The site on this DinB-like domain-containing protein from Paenibacillus posed a mixed chemical problem. Prolines, a methionine and aromatic rings offered nonpolar surface, but acidic and basic side chains lay close by, so a binder had to cover the greasy parts without leaving charges buried and unpaired.

Target sequence: MLIRPQTGEYAPHFEPYIQMVPEGEFVKFLEEQTKRLREKWAGIREEQANYRYAEGKWSVKEVIGHMADTERVMQYRMLRIARGDTTPLPGFDEELFARHAGFDRQSMEEIVKGFEIVRESTLALVRQLDDDAWARKGNVADYPATARAIAYNIAGHAEHHMRILNDRYIQA

Starting minibinder sequence: MKFLDKSLLKGASEKEQILFYALDFFLEEVNDFKEYYGDKVDSEEAIEEFNFYLNIFIKMARKQLGI

Folding the sequences together gives this model.
């Protein structure tokens, strides 16, 4: 059964994201995140989709695109760790990814659909893992990480960005 | 590390590292908060957002201190 990861199952700098995941049914929370994202953001106008709340900050499209890119990387890490692969896994440069992704050339529908496709792939993996798989520990950028800690980090990272979108990207 | 000198973590325990990263995360959010709200920092919306991140930091600190 998927249980909340404990201290020592993830890099210390992921603790804020782990804390954003509420108690309760994890798979249901992931599904509800996707529904909330589509409901709020898929239908906004292009002007709003390209909005940045301050100089140097990402647009709405870039934030959601970043959420999808990060989930792809985390899903890969979760897969390898859950399968018992202890090969040290690299970090990644999210600014570099966003800079080269071309999210601003996609429609808001394409951006949200891209996130939904990635989330469905995550859910497919999450549903198949057993207790032994969830507890397996690997190495991410020289920090220990369990497969379940990665799953919680996926959820918490998405929740963090969804809160920022709701709090700072809504315009009159 | 945006706001705390990472060299202060040299020799730090895992609990100390978690608290330092939690504080740095909170300070980063405070900086972004200031950039967004400007002179509206005493608005109802600003206070709610600030308290959300402050409560995350407090929860992490209590966990590490056993309180």
């Amino acid at each position: 059964m998927l249980i909340r990861p404990q201290t020592g199952e993830y890099a210390p700098h992921f603790e804020p994201y782990i804390q954003m995941v509420p108690e309760g049914e994890f798979v249901k929370f992931l599904e509800e995140q996707t529904k909330r994202l589509r409901e709020k953001w898929a239908g906004i106008r292009e002007e709003q989709a390209n909005y940045r709340y301050a100089e140097g900050k990402w647009s709405v499209k870039e934030v959601i695109g970043h959420m999808a890119d990060t989930e792809r990387v985390m899903q890969y890490r979760m897969l390898r760790i859950a399968r018992g692969d202890t090969t040290p896994l690299p970090g990644f440069d999210e600014e570099l990814f966003a800079r080269h992704a071309g999210f601003d050339r996609q429609s808001m529908e394409e951006i949200v659909k891209g996130f939904e496709i990635v989330r469905e792939s995550t859910l497919a993996l999450v549903r198949q893992l057993d207790d032994d798989a969830w507890a397996r520990k690997g190495n991410v950028a020289d920090y220990p990480a369990t497969a379940r800690a990665i799953a919680y980090n996926i959820a918490g990272h998405a929740e963090h960005h969804m809160r920022i979108l709701n709090d700072r990207y809504i315009q009159a | 590390m945006k706001f705390l000198d990472k060299s202060l973590l040299k020799g730090a325990s895992e609990k100390e590292q978690i608290l330092f990263y939690a504080l740095d995360f909170f300070l980063e959010e405070v900086n972004d908060f200031k950039e967004y709200y400007g002179d509206k920092v005493d608005s109802e919306e600003a206070i709610e957002e600030f308290n959300f991140y402050l409560n995350i930091f407090i929860k992490m600190a209590r966990k590490q201190l056993g309180i």

The binder was 67 residues long and met the target with two helices. All structures and changes in binding described here were predicted by computation, and none was measured.

## Design 1: Q to E at position 17

Binder Q17, in helix 1, rested against target P12. Changing it to glutamate left predicted affinity about the same. E17 only grazed the proline, which suggested that this contact contributed little. The starting design remained the baseline.

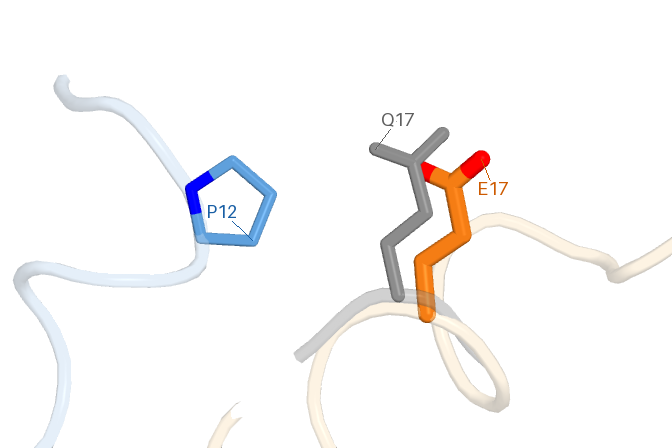
Q to E at position 17 beside target P12, with the old side chain gray, the new one orange and target residues blue. Dashes in these pictures mark polar contacts in a single prediction; some don't hold up in repeat predictions, and the text doesn't count them.

## Design 2: E to R at position 49

This mutation reversed the charge of binder E49 in helix 2, which lay against target D167 and R168 and formed a salt bridge with the latter. The predicted effect was negative. No reliable bound structure emerged, but arginine plausibly turned the attraction to R168 into repulsion, outweighing any benefit near D167.

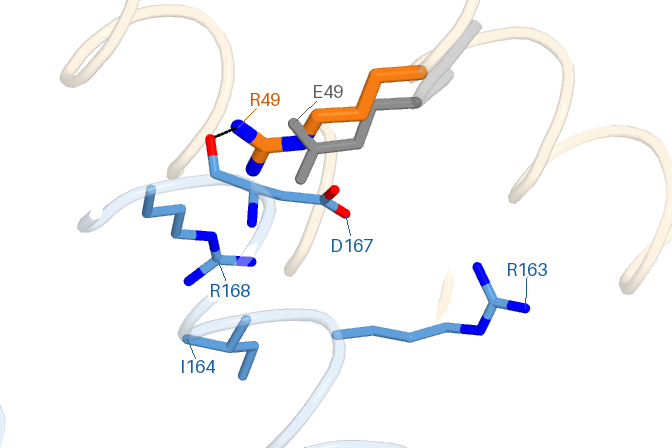
E to R at position 49, with target R163, I164, D167 and R168.

## Design 3: F to S at position 25

Serine replaced binder F25, whose ring reached from helix 1 to target P16, Y17, M20 and H160. Predicted affinity was lower. The complex was too uncertain to read contacts from, though a small polar side chain would probably have left this largely nonpolar patch uncovered.

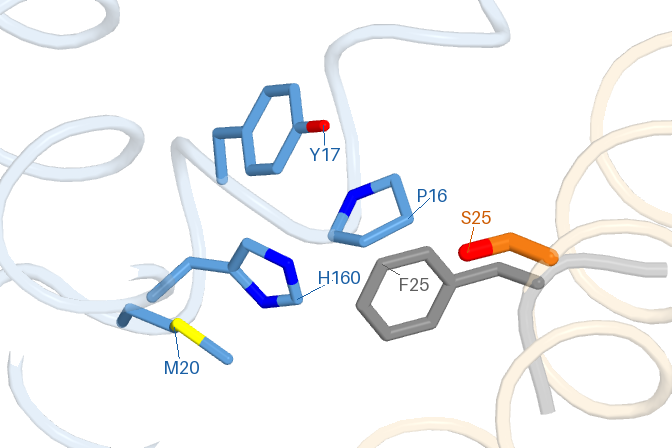
F to S at position 25, with target P16, Y17, M20 and H160.

## Design 4: M to Y at position 60

Binder M60, in helix 2, lay across target E15, P16 and Q19. Tyrosine in its place was predicted to weaken binding. The binder could not be placed with confidence; one possibility was that a large, rigid ring did not fit where methionine could bend.

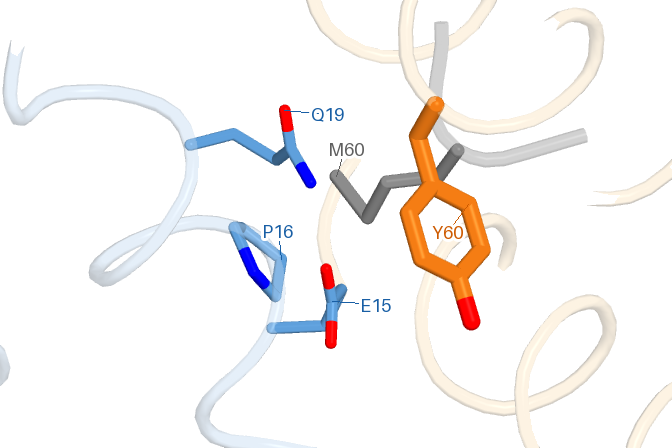
M to Y at position 60, with target E15, P16 and Q19.

## Design 5: M to E at position 60

The same methionine, touching target E15, P16 and Q19, became glutamate. The predicted effect was roughly neutral, and the baseline stayed. E60 lost P16, kept the other two neighbours and hydrogen-bonded to Q19. That bond may have offset both the lost packing and the like charge beside E15.

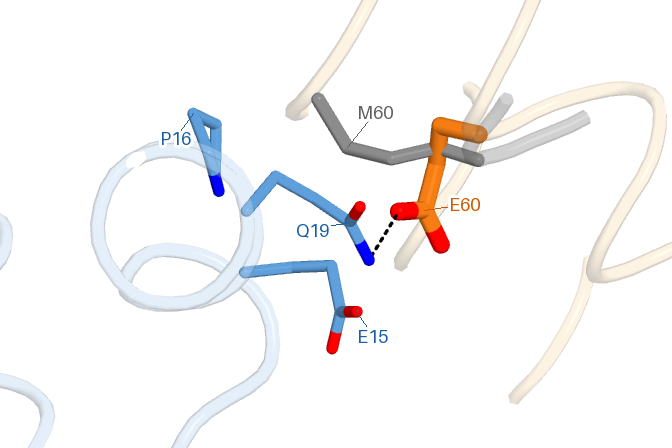
M to E at position 60, with target E15, P16 and Q19.

## Design 6: Y to Q at position 36 and F to E at position 52

Two binder aromatics changed together: Y36 in helix 1, which contacted target Y53 and R168, and F52 in helix 2, which contacted target M20 and R163. The pair was predicted to weaken binding. There was no trustworthy model of the complex. Lost ring packing was a reasonable guess, but neither mutation could be blamed individually.

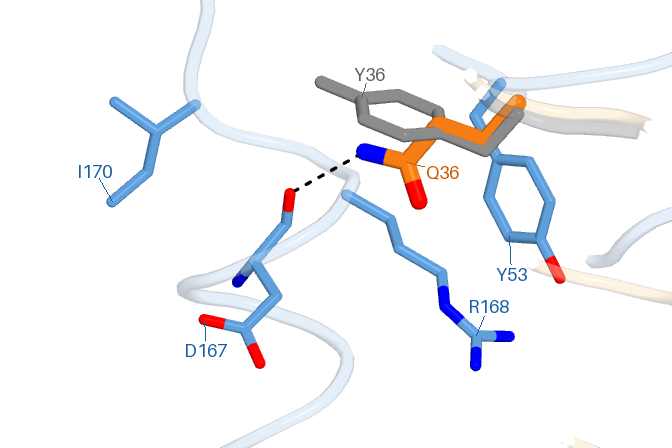
Y to Q at position 36, with target Y53, D167, R168 and I170.

## Design 7: M to I at position 60

Isoleucine took over from binder M60, next to target E15, P16 and Q19. Predicted affinity was far higher, and this became the baseline.

I60 touched the same residues. Elsewhere, binder E35 gained contact with target A54, and binder E48 formed a salt bridge with target R163 while approaching the like-charged D167. Isoleucine branches close to the backbone and is less flexible than methionine, so it may have presented a compact, ready-made surface to the target helix.

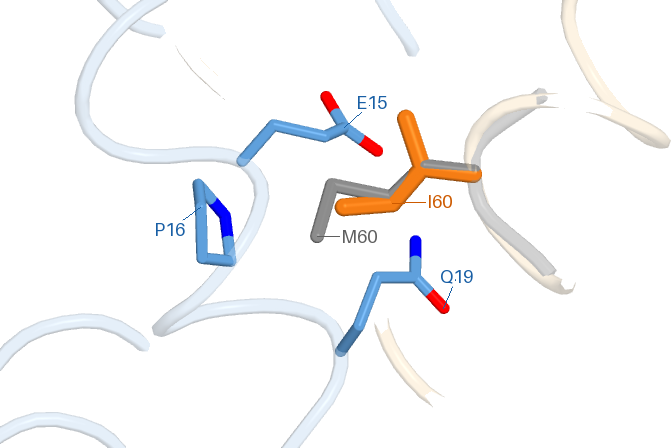
M to I at position 60, with target E15, P16 and Q19.

## Design 8: E to D at position 49

Binder E49, still beside target D167 and paired with R168, was shortened by one methylene. This was predicted to strengthen binding, and D49 was carried forward.

Aspartate kept the salt bridge and remained close to the negative charge of D167, while binder Y53 gained packing against target I164. Perhaps the shorter acid let helix 2 settle more snugly without giving up its charge partner.

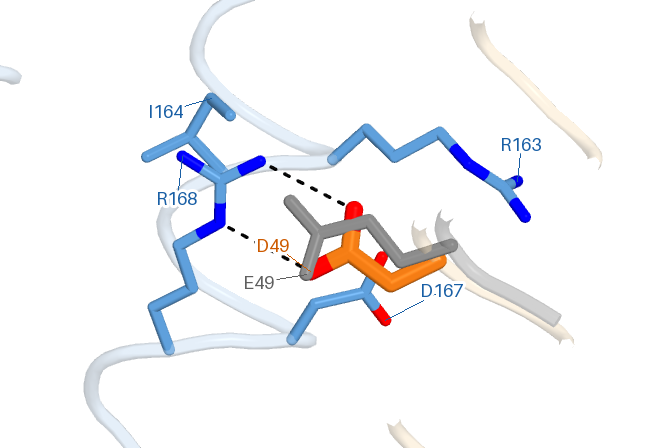
E to D at position 49, with target R163, I164, D167 and R168.

## Design 9: I to L at position 60

Binder I60, against target E15, P16 and Q19, was exchanged for its isomer leucine. The predicted effect was strongly negative.

L60 kept those neighbours, but binder E35 lost target A54 and binder F52 lost target M20. Since the isomers share size and nonpolar character, the position of the branch probably mattered, perhaps by altering how the binder sat. The local contacts alone did not explain so large a drop.

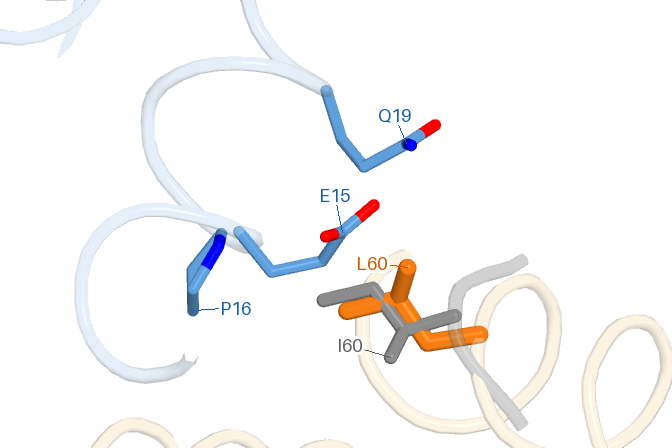
I to L at position 60, with target E15, P16 and Q19.

## Design 10: Y to H at position 53

The binder's own Y53, in helix 2, lay against target M20, H160 and I164 and hydrogen-bonded to H160. With histidine there, predicted affinity was lower. H53 merely brushed target I164 and R168, and binder F52 lost M20. The smaller ring apparently lacked the reach to supply either the packing or the hydrogen bond.

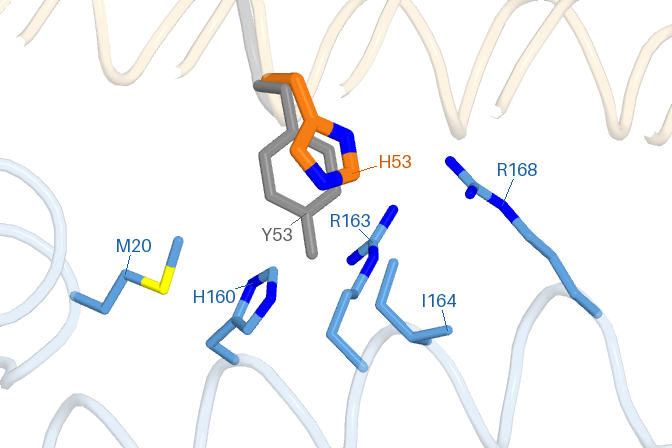
Y to H at binder position 53, with target M20, H160, R163, I164 and R168.

## Design 11: F to L at position 52

Binder F52 spanned target M20 and R163 before its mutation to leucine. The change was predicted to weaken binding greatly. L52 retained only R163. A flat ring can lie along both methionine and arginine, so leucine probably offered a poorer surface, although the missing M20 contact need not have been the whole cause.

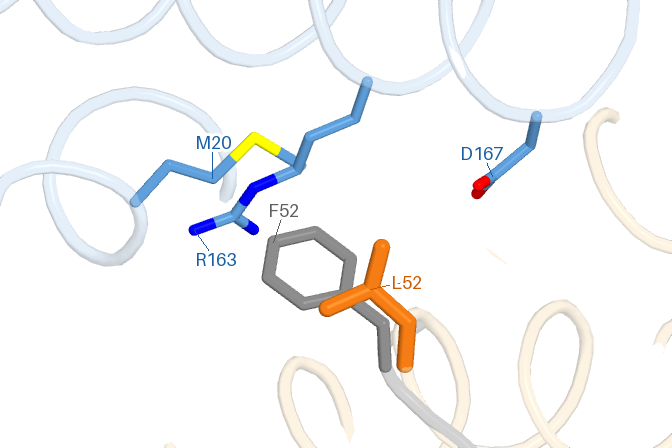
F to L at position 52, with target M20, R163 and D167.

## Design 12: A to S at position 22 and I to L at position 56

Binder A22 in helix 1 made only glancing contact with target P16, while binder I56 in helix 2 sat on P16, Q19 and M20. Mutating both had a positive predicted effect, and both entered the baseline.

S22 lightly touched target E15 and P16, and L56 kept the partners of isoleucine. Binder Y36 gained a hydrogen bond to target Q171, while binder E35 lost target A54 and binder F52 lost target M20. These mixed shifts gave no clear explanation, and this design alone could not divide the credit.

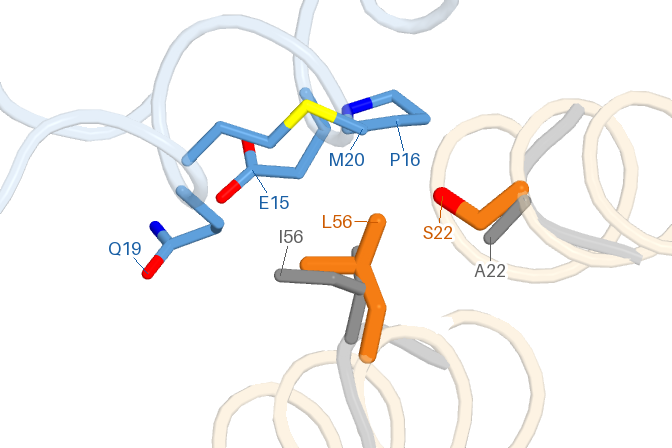
I to L at position 56 and A to S at position 22, with target E15, P16, Q19 and M20.

## Design 13: Q to R at position 17

Arginine replaced binder Q17 on target P12. Predicted affinity was essentially unchanged, so the baseline kept glutamine. R17 still leaned on the proline, though the bond from binder Y36 to target Q171 disappeared. With either charge tolerated, position 17 seemed to have little electrostatic role.

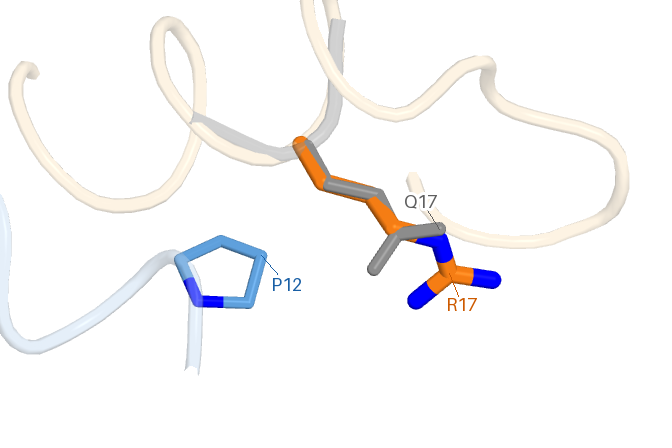
Q to R at position 17, with target P12.

## Design 14: F to L at position 25

Binder F25, covering target P16, Y17, M20 and H160, became leucine. The mutation was predicted to weaken binding. L25 reached only P16, and binder Y53 lost target M20. Taken with the serine result, this suggested that the patch needed the breadth of a ring as well as nonpolar character.

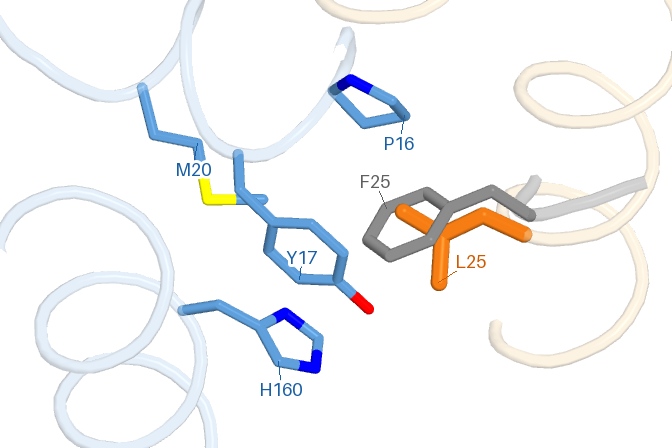
F to L at position 25, with target P16, Y17, M20 and H160.

## Design 15: S to A at position 22

Binder S22, at the fringe of target E15 and P16, reverted to alanine while L56 stayed. Predicted affinity was lower, so serine was retained.

A22 just skimmed P16, and binder Y36 lost its hydrogen bond to target Q171. The reversion indicated that serine contributed, at least alongside L56, but its faint direct contacts did not reveal how.

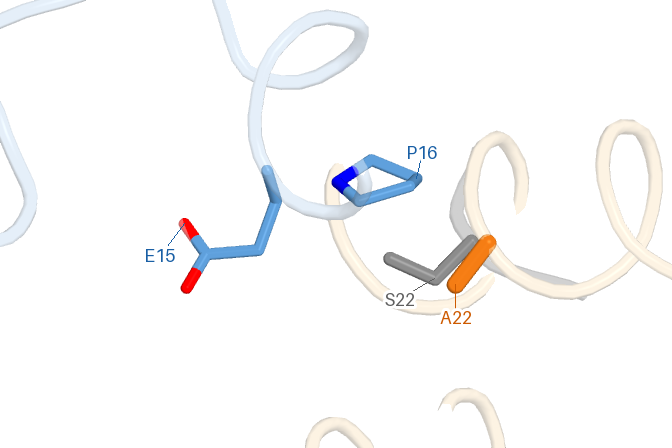
S to A at position 22, with target E15 and P16.

## Design 16: Y to A at position 36

Binder Y36 lay against target Y53 and R168, with hydrogen bonds to Q171 and the R168 backbone. Trimming it to alanine had a positive predicted effect, giving a new baseline.

A36 lost the hydrogen bonds but still contacted target Y53 and R168. Its neighbour, binder Y37, now packed against R168 and hydrogen-bonded to the backbone of target D167, while binder Y53 lost target I164. Removing one ring may have made room for the next to engage.

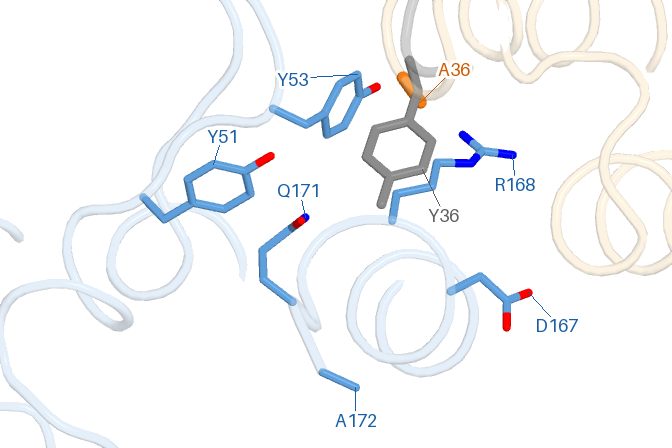
Y to A at position 36, with target Y51, Y53, D167, R168, Q171 and A172.

## What the predictions favored

Design 16 was the best overall, with far higher predicted affinity than the start. It carried A to S at position 22, Y to A at position 36, E to D at position 49, I to L at position 56 and M to I at position 60, and its interface was modelled with confidence.

Final sequence: MKFLDKSLLKGASEKEQILFYSLDFFLEEVNDFKEAYGDKVDSEEAIEDFNFYLNLFIKIARKQLGI

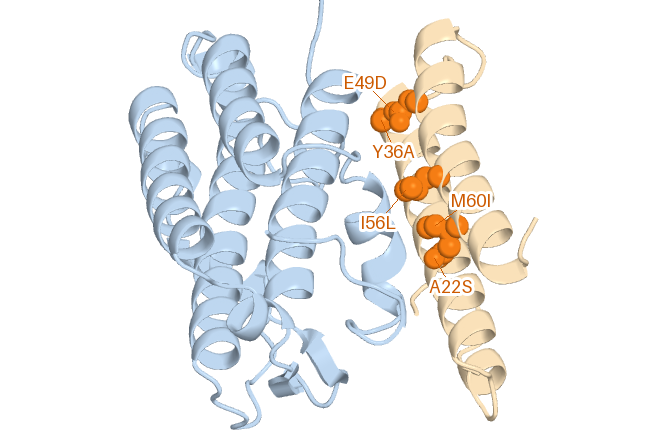
The final complex, with the target pale blue, the binder pale orange and side chains that differ from the start as orange spheres.

The predictions favored an aromatic centre, with binder F25, F52 and Y53 gathered around target M20 and reaching P16, Y17, H160 and R163. Smaller side chains were unfavorable at all three positions. Beside them, binder position 60 preferred isoleucine over methionine, leucine, glutamate and tyrosine. L56 packed nearby, though its separate benefit was not established, and serine beat alanine at position 22.

Around target R168, the preference was for a short acid at binder position 49 and for alanine at 36, with Y37 lying against the arginine. Salt bridges also joined binder E29 to target R168, binder D32 and E35 to target K57, and binder K63 to target E15, but these were never varied. Binder position 17 accepted either charge. For predicted binding, the things to avoid were shrinking the central rings, placing a positive charge at 49, and treating hydrophobic residues of similar size as interchangeable at 60.